# Fitting a minibinder to the strands of an AMIN domain protein

Our target was an AMIN domain-containing protein from Betaproteobacteria, and the sequence used may represent just one of its domains.

Here is the target: MTIRSAFAFAAALALPLASHAADPVKIEIFLGGQLKQSVTLVGPNASARFTPHEMPDTTLELRLIAPEPVILEMKETAGQGAGSEAIGRIKLVSAGSSVAVADIKGNRFHNPYVLVRKD

And here is the starting minibinder, 71 residues long: QAQFRYTADTVIGNENLMKTILGFYNRYIKDKEDGEEKLIQWMIENMGLTEEEAREALAAIMRLRAELEAQ

This is the structural model for those sequences.
Amino acid sequence: MTIRSAFAFAAALALPLASHAADPVKIEIFLGGQLKQSVTLVGPNASARFTPHEMPDTTLELRLIAPEPVILEMKETAGQGAGSEAIGRIKLVSAGSSVAVADIKGNRFHNPYVLVRKD
Amino acid sequence: QAQFRYTADTVIGNENLMKTILGFYNRYIKDKEDGEEKLIQWMIENMGLTEEEAREALAAIMRLRAELEAQ
Repeated sequence: MTIRSAFAFAAALALPLASHAADPVKIEIFLGGQLKQSVTLVGPNASARFTPHEMPDTTLELRLIAPEPVILEMKETAGQGAGSEAIGRIKLVSAGSSVAVADIKGNRFHNPYVLVRKD
Repeated sequence: QAQFRYTADTVIGNENLMKTILGFYNRYIKDKEDGEEKLIQWMIENMGLTEEEAREALAAIMRLRAELEAQ
């Protein structure tokens, strides 16, 4: 939620007026024996796009669909042509929860990932 | 309450998945008391394996770890 209200300036404590106090959602992504990426998502529809280390042909995008419970949309683009994109939704109900996102019915991800929600 | 369900064969047949689980284990689990049992419970809870399946997968993951360390 974006706070755009000028009347919040009248509260004399301007810090709360910059934004709703959305808790950060911190995600770690593991692949192939390594922590490949850490991202922080703040607020609805926050997103991060990156190419994991040593995977130049792969782009991952995480988008925060909902903050409570945390629901992410994960998009993988790997290689070129038809079938290069995979999209899935991942629920991480609590801090410390994790999920393996591979080798599942309907999953077309090129790589098996483990996602961990941090506090 | 596994969000996605796996079997022992699915895990053991996918080296990248085993490496990925091993990386997670090494970062968060291996140094804890009874770390291997904790990984078994994690696989039961988060991958939907039975206890027998999780123990099979653990054994395969640990063999993979030993092979990687020998390189």

The site lay across the target's strands and adjoining loops. It offered a largely hydrophobic surface, including Phe30, Ala100, Pro112, Val114 and Val116, along with the charged Glu28 and Lys118 and backbone groups available for hydrogen bonding. The binder met it with an N-terminal loop and its second and third helices.

All the structures and binding outcomes that follow were estimated by computation, and none was measured. Each mutant was made from, and compared with, the best design so far, which I'll call the template.

## 1. T20A

We begin in the binder's second helix, where T20A was predicted to impair binding severely. Thr20 had nestled against the target's Phe30, Leu31, Tyr113 and Val114 and hydrogen-bonded to the backbone of Gly32 and Pro112. The mutant could not be placed reliably, perhaps because alanine offered less packing surface and no hydroxyl.

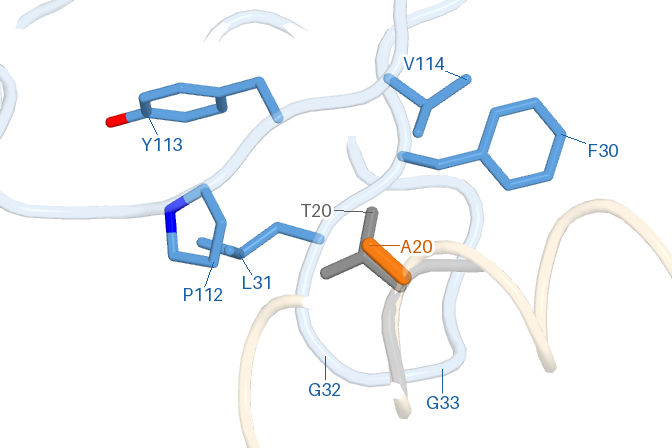
T20A laid onto the earlier pose near target Phe30, Gly32, Pro112 and Val114, with the old side chain gray, the new one orange and target residues blue. Each close-up shows one of several predicted models, with close polar atoms joined by dashes; the text follows the consensus of the predictions, so the two can differ.

## 2. Q3N

With Q3N, in the binder's loop, computed binding went down sharply. Gln3 had touched the target's Ile90, Lys91 and Val99 and hydrogen-bonded to the Lys91 backbone. No dependable pose emerged for the mutant. Asparagine kept the amide on a chain one carbon shorter, so reach may have been the problem.

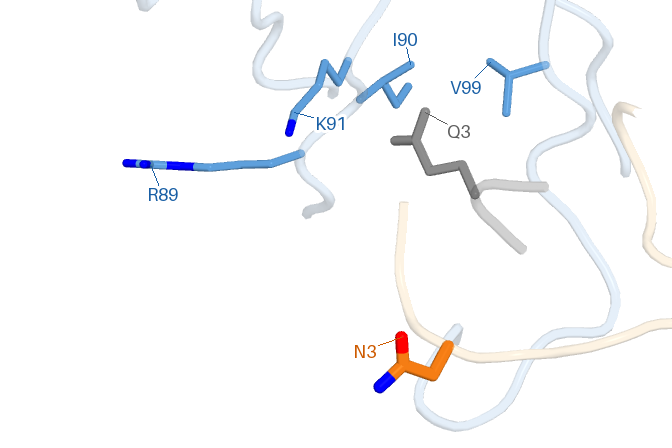
Q3N overlaid on the earlier pose, beside target Ile90, Lys91 and Val99.

## 3. R5N

Two residues along, R5N was predicted to weaken binding greatly. The binder's Arg5 had made no consistent contact with the target, yet exchanging it for a short, neutral amide left the docking uncertain. The contacts did not explain this result.

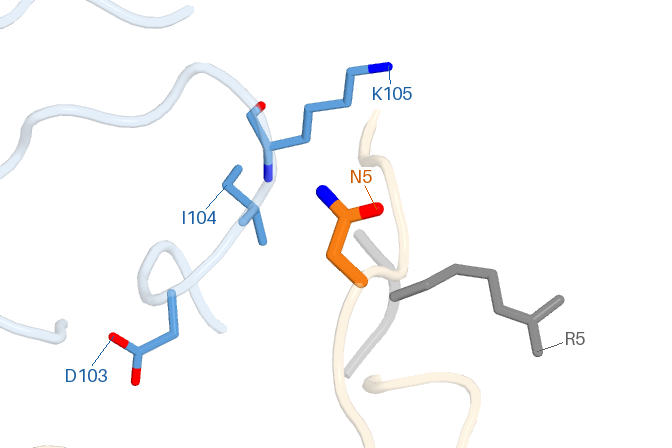
R5N set onto the earlier pose, near target Asp103, Ile104 and Lys105.

## 4. Y6I

The replacement Y6I sent computed binding far down. From the binder's loop, Tyr6 had rested on the target's Ala100 and Ala102 and hydrogen-bonded to their backbone. Isoleucine gave no trustworthy pose. Such small target residues leave the main chain accessible, and a branched aliphatic group probably suited that surface less than tyrosine's flat, polar-tipped ring.

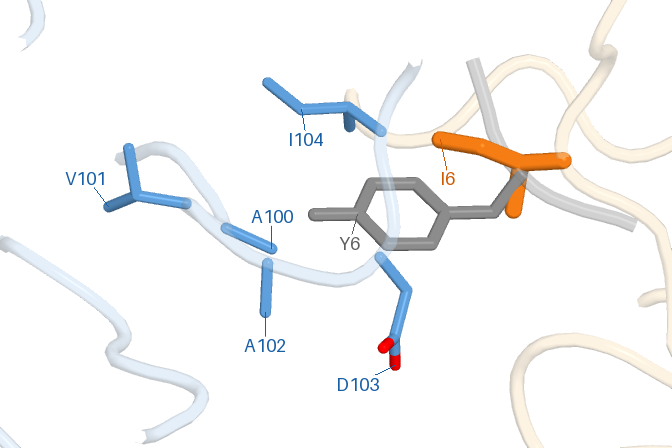
Y6I on the earlier pose, with target Ala100, Val101 and Ala102.

## 5. Y28T

Back in the second helix, Y28T was predicted to impair binding heavily. Tyr28 had hydrogen-bonded to the target's Glu28 and Lys118 while leaning on Phe30 and Lys118. The mutant's position was unresolved. Threonine also carried a hydroxyl, but presumably held it too close to the helix to reach those partners.

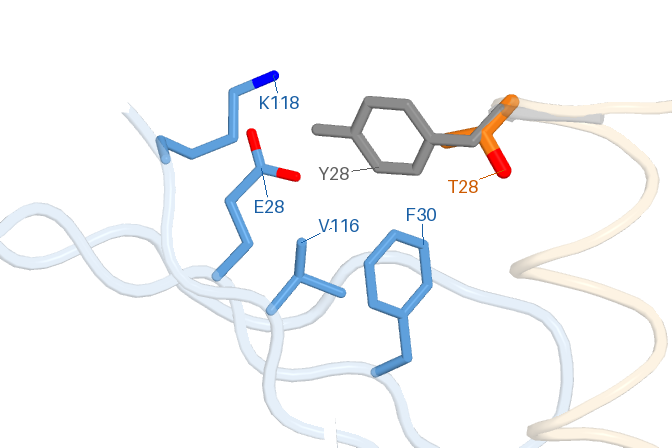
Y28T superimposed on the earlier pose, near target Glu28, Phe30 and Lys118.

## 6. F24L

Computed binding fell steeply with F24L. The binder's Phe24 had covered a hydrophobic patch formed by the target's Phe30, Val114 and Val116, whereas leucine yielded no convincing complex. Hydrophobic character alone was apparently insufficient without the ring's broad, flat face.

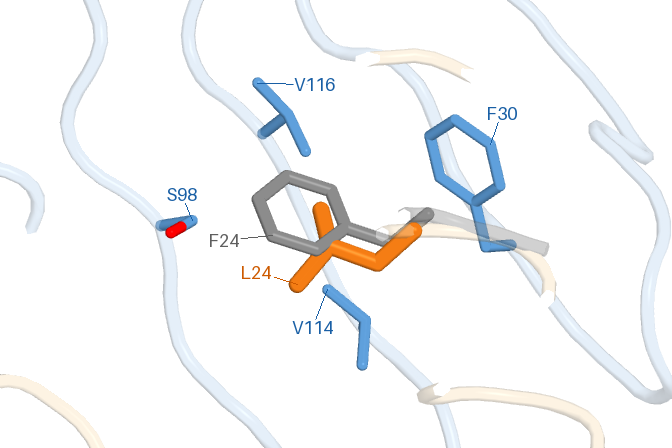
F24L laid onto the earlier pose, facing target Phe30, Val114 and Val116.

## 7. F24W

What about a larger ring there? F24W brought a large predicted loss of binding. Phenylalanine's fit against the target's Phe30, Val114 and Val116 gave way to an uncertain placement. With leucine also disfavored, I would infer that this patch selected for size and shape.

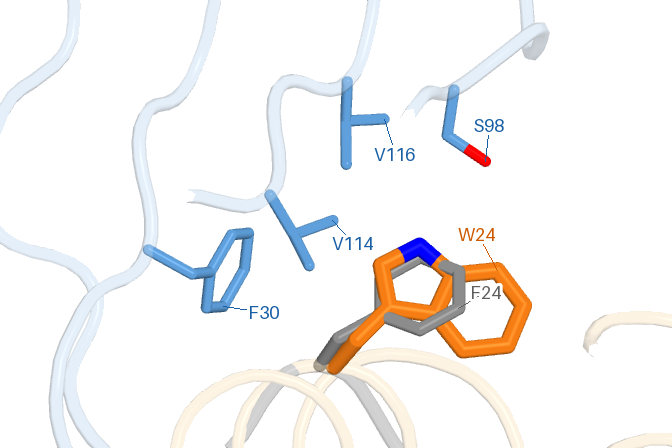
F24W overlaid on the earlier pose, with target Phe30, Ser98, Val114 and Val116.

## 8. Y6W

In the loop, Y6W lowered computed binding drastically. Tyrosine had both packed and hydrogen-bonded at the target's Ala100 and Ala102, but the mutant could not be docked with confidence. Tryptophan was still aromatic, so its extra bulk or the missing hydroxyl may have been responsible.

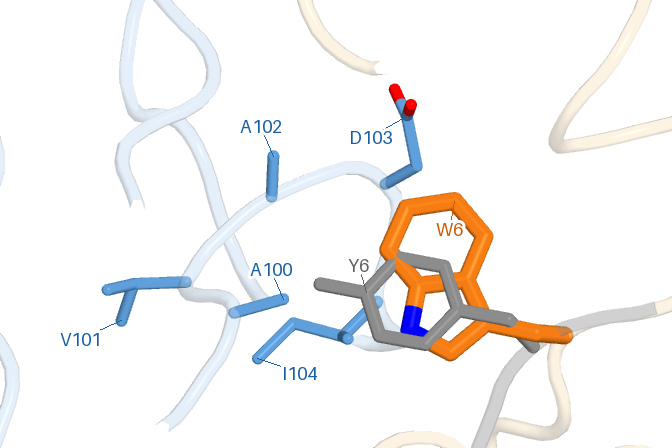
Y6W set onto the earlier pose, alongside target Ala100, Ala102 and Ile104.

## 9. R27H

In the second helix, R27H was predicted to improve binding greatly, and this mutant became the template. Arg27 had formed a salt bridge with the target's Glu28 and touched Phe30 and Leu35. His27 kept only the Phe30 contact, and the binder's Thr20 also lost its hydrogen bond to the target's Pro112 backbone.

A compact ring might have suited Phe30 better than a long, flexible side chain, but the contacts alone did not explain the gain. The salt bridge, at least, appeared dispensable.

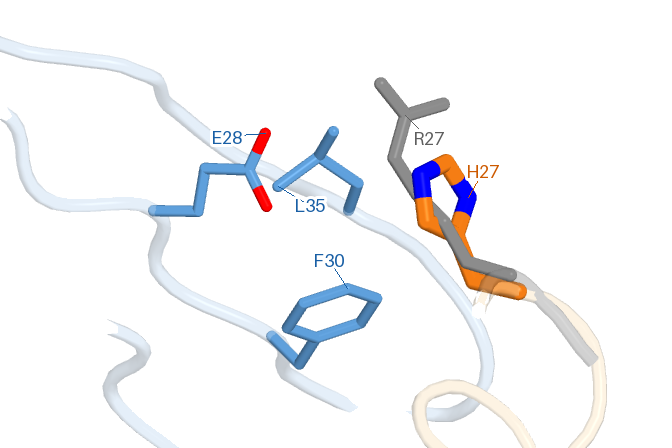
R27H with target Glu28, Phe30 and Leu35.

## 10. N16M

With N16M, computed binding went up, and the replacement joined His27 in the template. Asn16 had touched only the target's Pro112, while Met16 reached Leu31 as well. A longer, nonpolar side chain plausibly suited those hydrophobic neighbors better than an amide. Elsewhere, the binder's Thr20 regained its hydrogen bond to the Pro112 backbone, and its Lys19 lost a backbone-to-backbone bond with the target's Gly33.

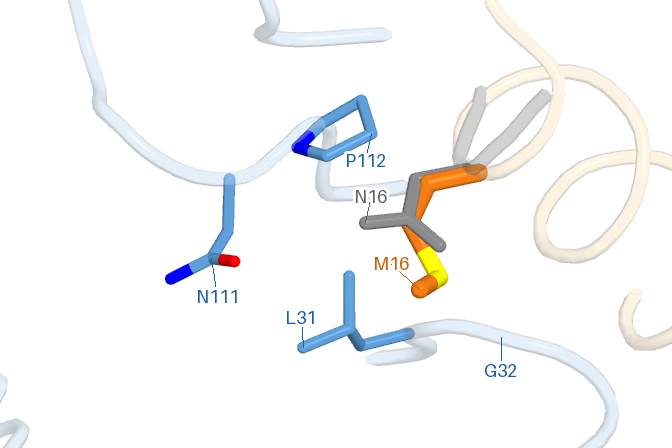
N16M beside target Leu31, Gly32 and Pro112.

## 11. H27L

The H27L mutant was predicted to bind far more weakly, so histidine stayed. Leu27 still lay against the target's Phe30. The binder's Phe4 gained contact with target Asn107 and its Lys19 recovered the bond to target Gly33, while its Tyr28 lost contact with target Val116. Simply touching Phe30 was evidently not enough, and histidine's flat shape or polarity may have mattered.

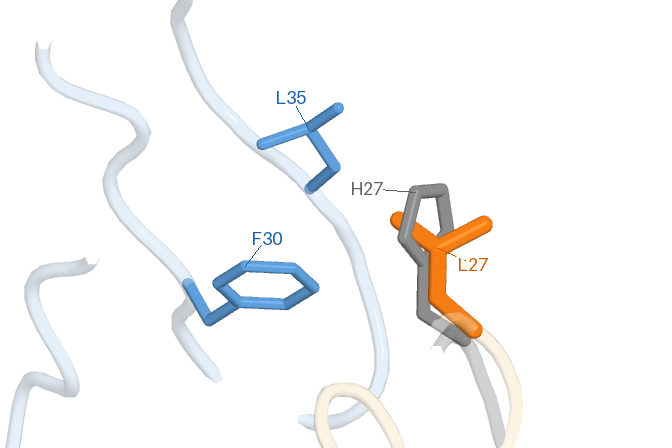
H27L next to target Phe30 and Leu35.

## 12. T20V

T20V drove computed binding sharply down. In this template, Thr20 contacted the target's Phe30, Leu31, Tyr113 and Val114, hydrogen-bonded to the backbone of Gly32 and Pro112, and made a main-chain bond with Gly32. Valine produced no reliable pose. Because it nearly matched threonine in shape, with a methyl in place of the hydroxyl, the result pointed to a need for that polar group.

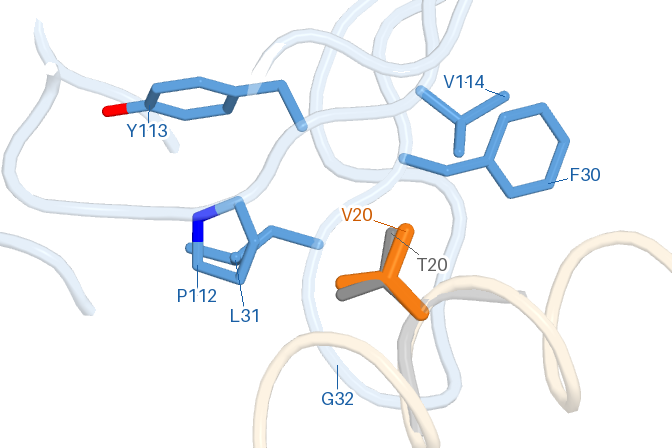
T20V on the earlier pose, among target Phe30, Gly32, Pro112 and Val114.

## 13. T20Y

At the same position, T20Y was predicted to impair binding severely. Threonine's close fit against the target's Gly32 backbone and nearby hydrophobic residues gave way to a doubtful arrangement. Tyrosine did supply a hydroxyl, but at the end of a ring probably too large for the space.

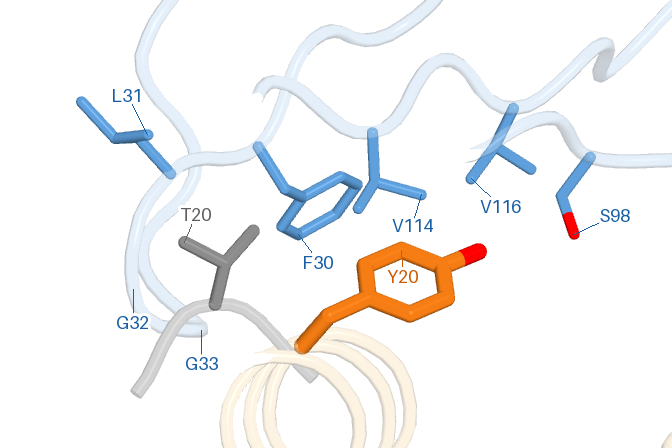
T20Y with target Phe30, Leu31, Gly32 and Val114.

## 14. F4L

Returning to the loop, F4L caused a major drop in computed binding. Phe4 had rested against the target's Val99 and Ile104, and the leucine mutant had no well-defined placement. The smaller side chain may have been unable to span those hydrophobic residues and hold the loop down.

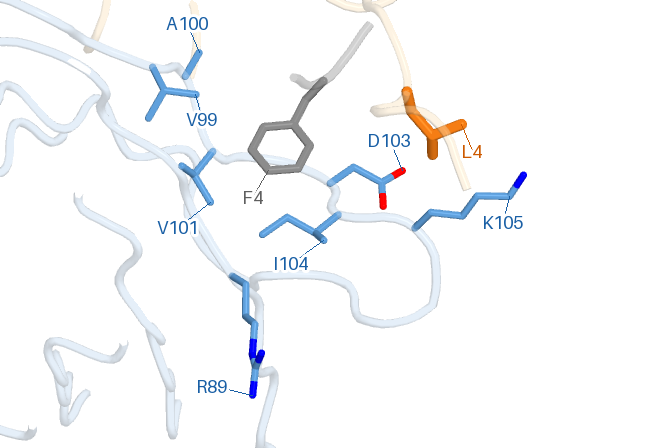
F4L superimposed on the earlier pose, near target Arg89, Val99 and Ile104.

## 15. Q3E

For Q3E, predicted binding was much poorer. The binder's Gln3 had lain against the target's Lys91 and hydrogen-bonded to its backbone; glutamate left the pose in doubt, despite the lysine's opposite charge. It preserved glutamine's length but removed the amide's hydrogen-bond donor, which the backbone interaction may have required.

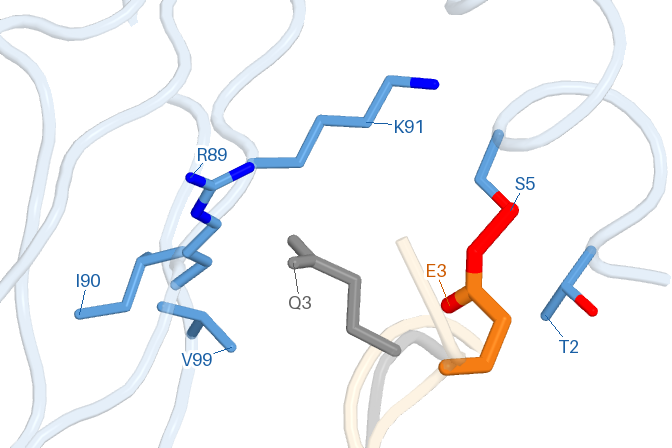
Q3E near target Arg89, Ile90, Lys91 and Val99.

## 16. L17F

In the second helix, L17F was predicted to improve binding, and it entered the template alongside Met16 and His27. Leu17 had contacted only the target's Pro112, whereas Phe17 extended over Ala100 and Ala102 too. The broader ring probably covered this shallow, nonpolar surface more fully. The gain came even though the binder's Thr20 lost its bond to the Pro112 backbone and its Tyr28 stopped packing against target Lys118.

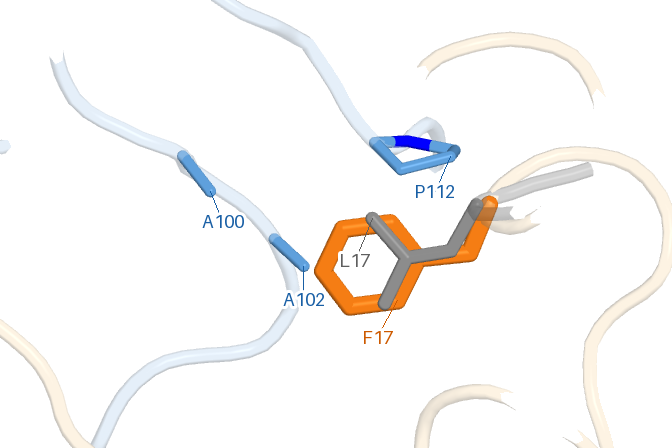
L17F facing target Ala100, Ala102 and Pro112.

## 17. F24W

On the updated template, F24W again sent computed binding far down. This time the binder shifted: Trp24 touched the target's Lys91 instead of Phe30, Val114 and Val116, and the binder's Phe4 lost contact with target Ile90. The larger ring apparently still did not fit the original patch.

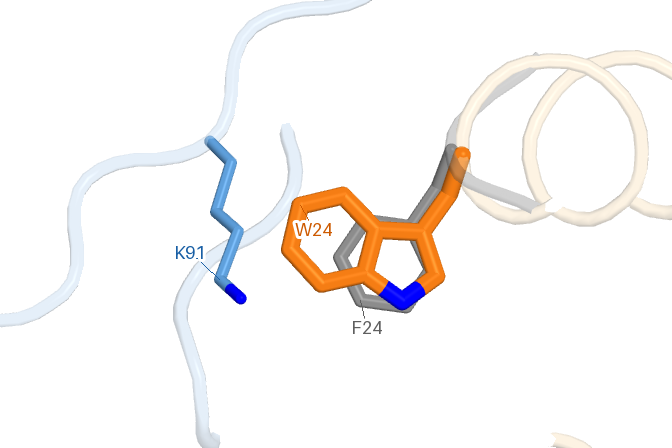
F24W near target Lys91, with the old binder laid onto the new pose.

## 18. F24I

The replacement F24I was predicted to impair binding greatly. Where phenylalanine had covered the target's Phe30, Val114 and Val116, isoleucine gave no credible docking. Like leucine, it probably lacked the flat surface needed to span that patch.

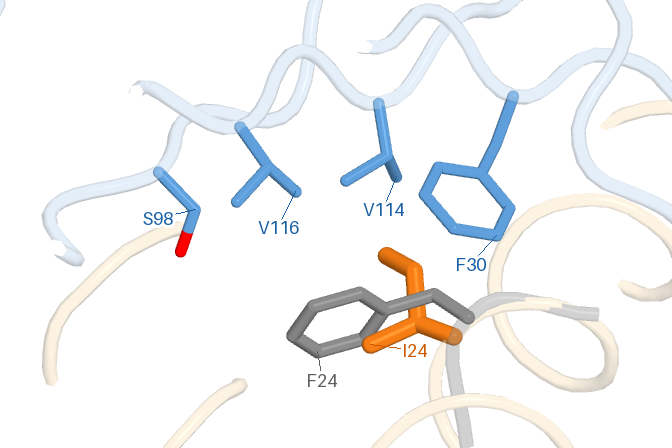
F24I overlaid on the earlier pose, opposite target Phe30, Val114 and Val116.

## 19. Q3Y

With Q3Y, computed binding went down, and the template kept its glutamine. Gln3 had touched the target's Ile90 and Lys91 and hydrogen-bonded to the Lys91 backbone. Tyr3 retained that packing and added Arg89, but bonded to the Arg89 backbone instead. The extra contact seemingly did not compensate for moving the hydrogen bond.

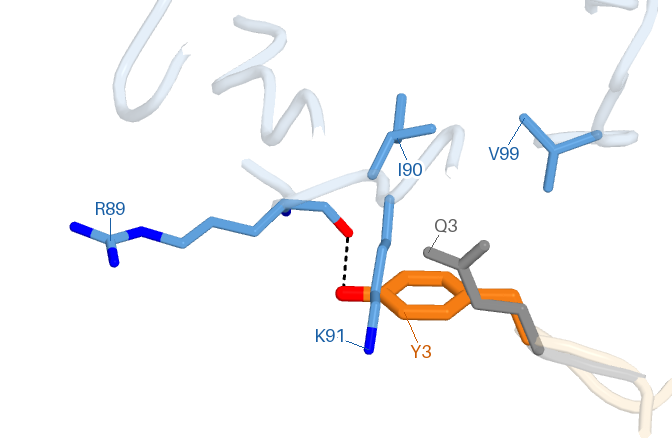
Q3Y alongside target Arg89, Ile90 and Lys91.

## What this target wanted from a binder

The best design carried N16M/L17F/R27H, all in the second helix. It was predicted to bind far better than the starting design, with a confidently modelled interface.

Here is its sequence: QAQFRYTADTVIGNEMFMKTILGFYNHYIKDKEDGEEKLIQWMIENMGLTEEEAREALAAIMRLRAELEAQ

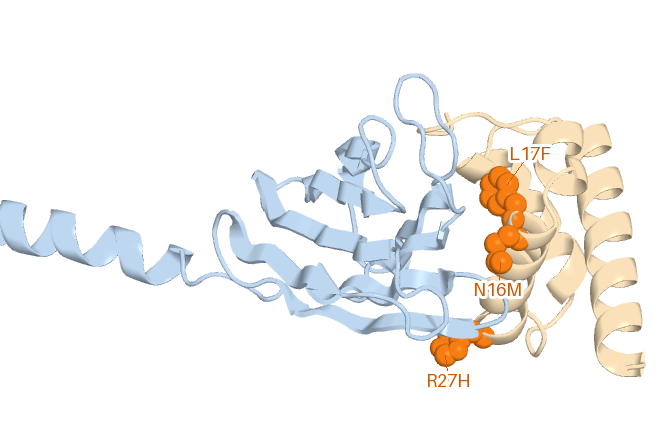
The whole final complex, with the target pale blue, the binder pale orange and the N16M/L17F/R27H side chains as orange spheres.

So what should you take away? In the binder's second helix, the predictions favored a small, hydroxyl-bearing Thr20 against the target's Gly32 backbone, a Phe24 ring over the target's Phe30, Val114 and Val116, and a Tyr28 long enough to reach the target's Glu28 and Lys118. In the binder's loop, they favored the Gln3 amide at target Lys91, the Phe4 ring on target Ile90, Val99 and Ile104, and Tyr6 along target Ala100 and Ala102. The binder's Trp42 and Met47 also met the target but were never varied.

The predicted gains came from larger nonpolar side chains at binder positions 16 and 17, around the target's Pro112, and from histidine at binder position 27, beside the target's Phe30. The predictions argued against resizing the binder's Phe24, trading its interface rings for aliphatic groups, changing the reach or chemistry of its hydrogen-bonding residues at positions 3, 6, 20 and 28, and assuming that a residue without steady contacts, such as its Arg5, was free to change. Above all, they favored closely fitted hydrophobic cover, with polar groups placed to meet the target's backbone.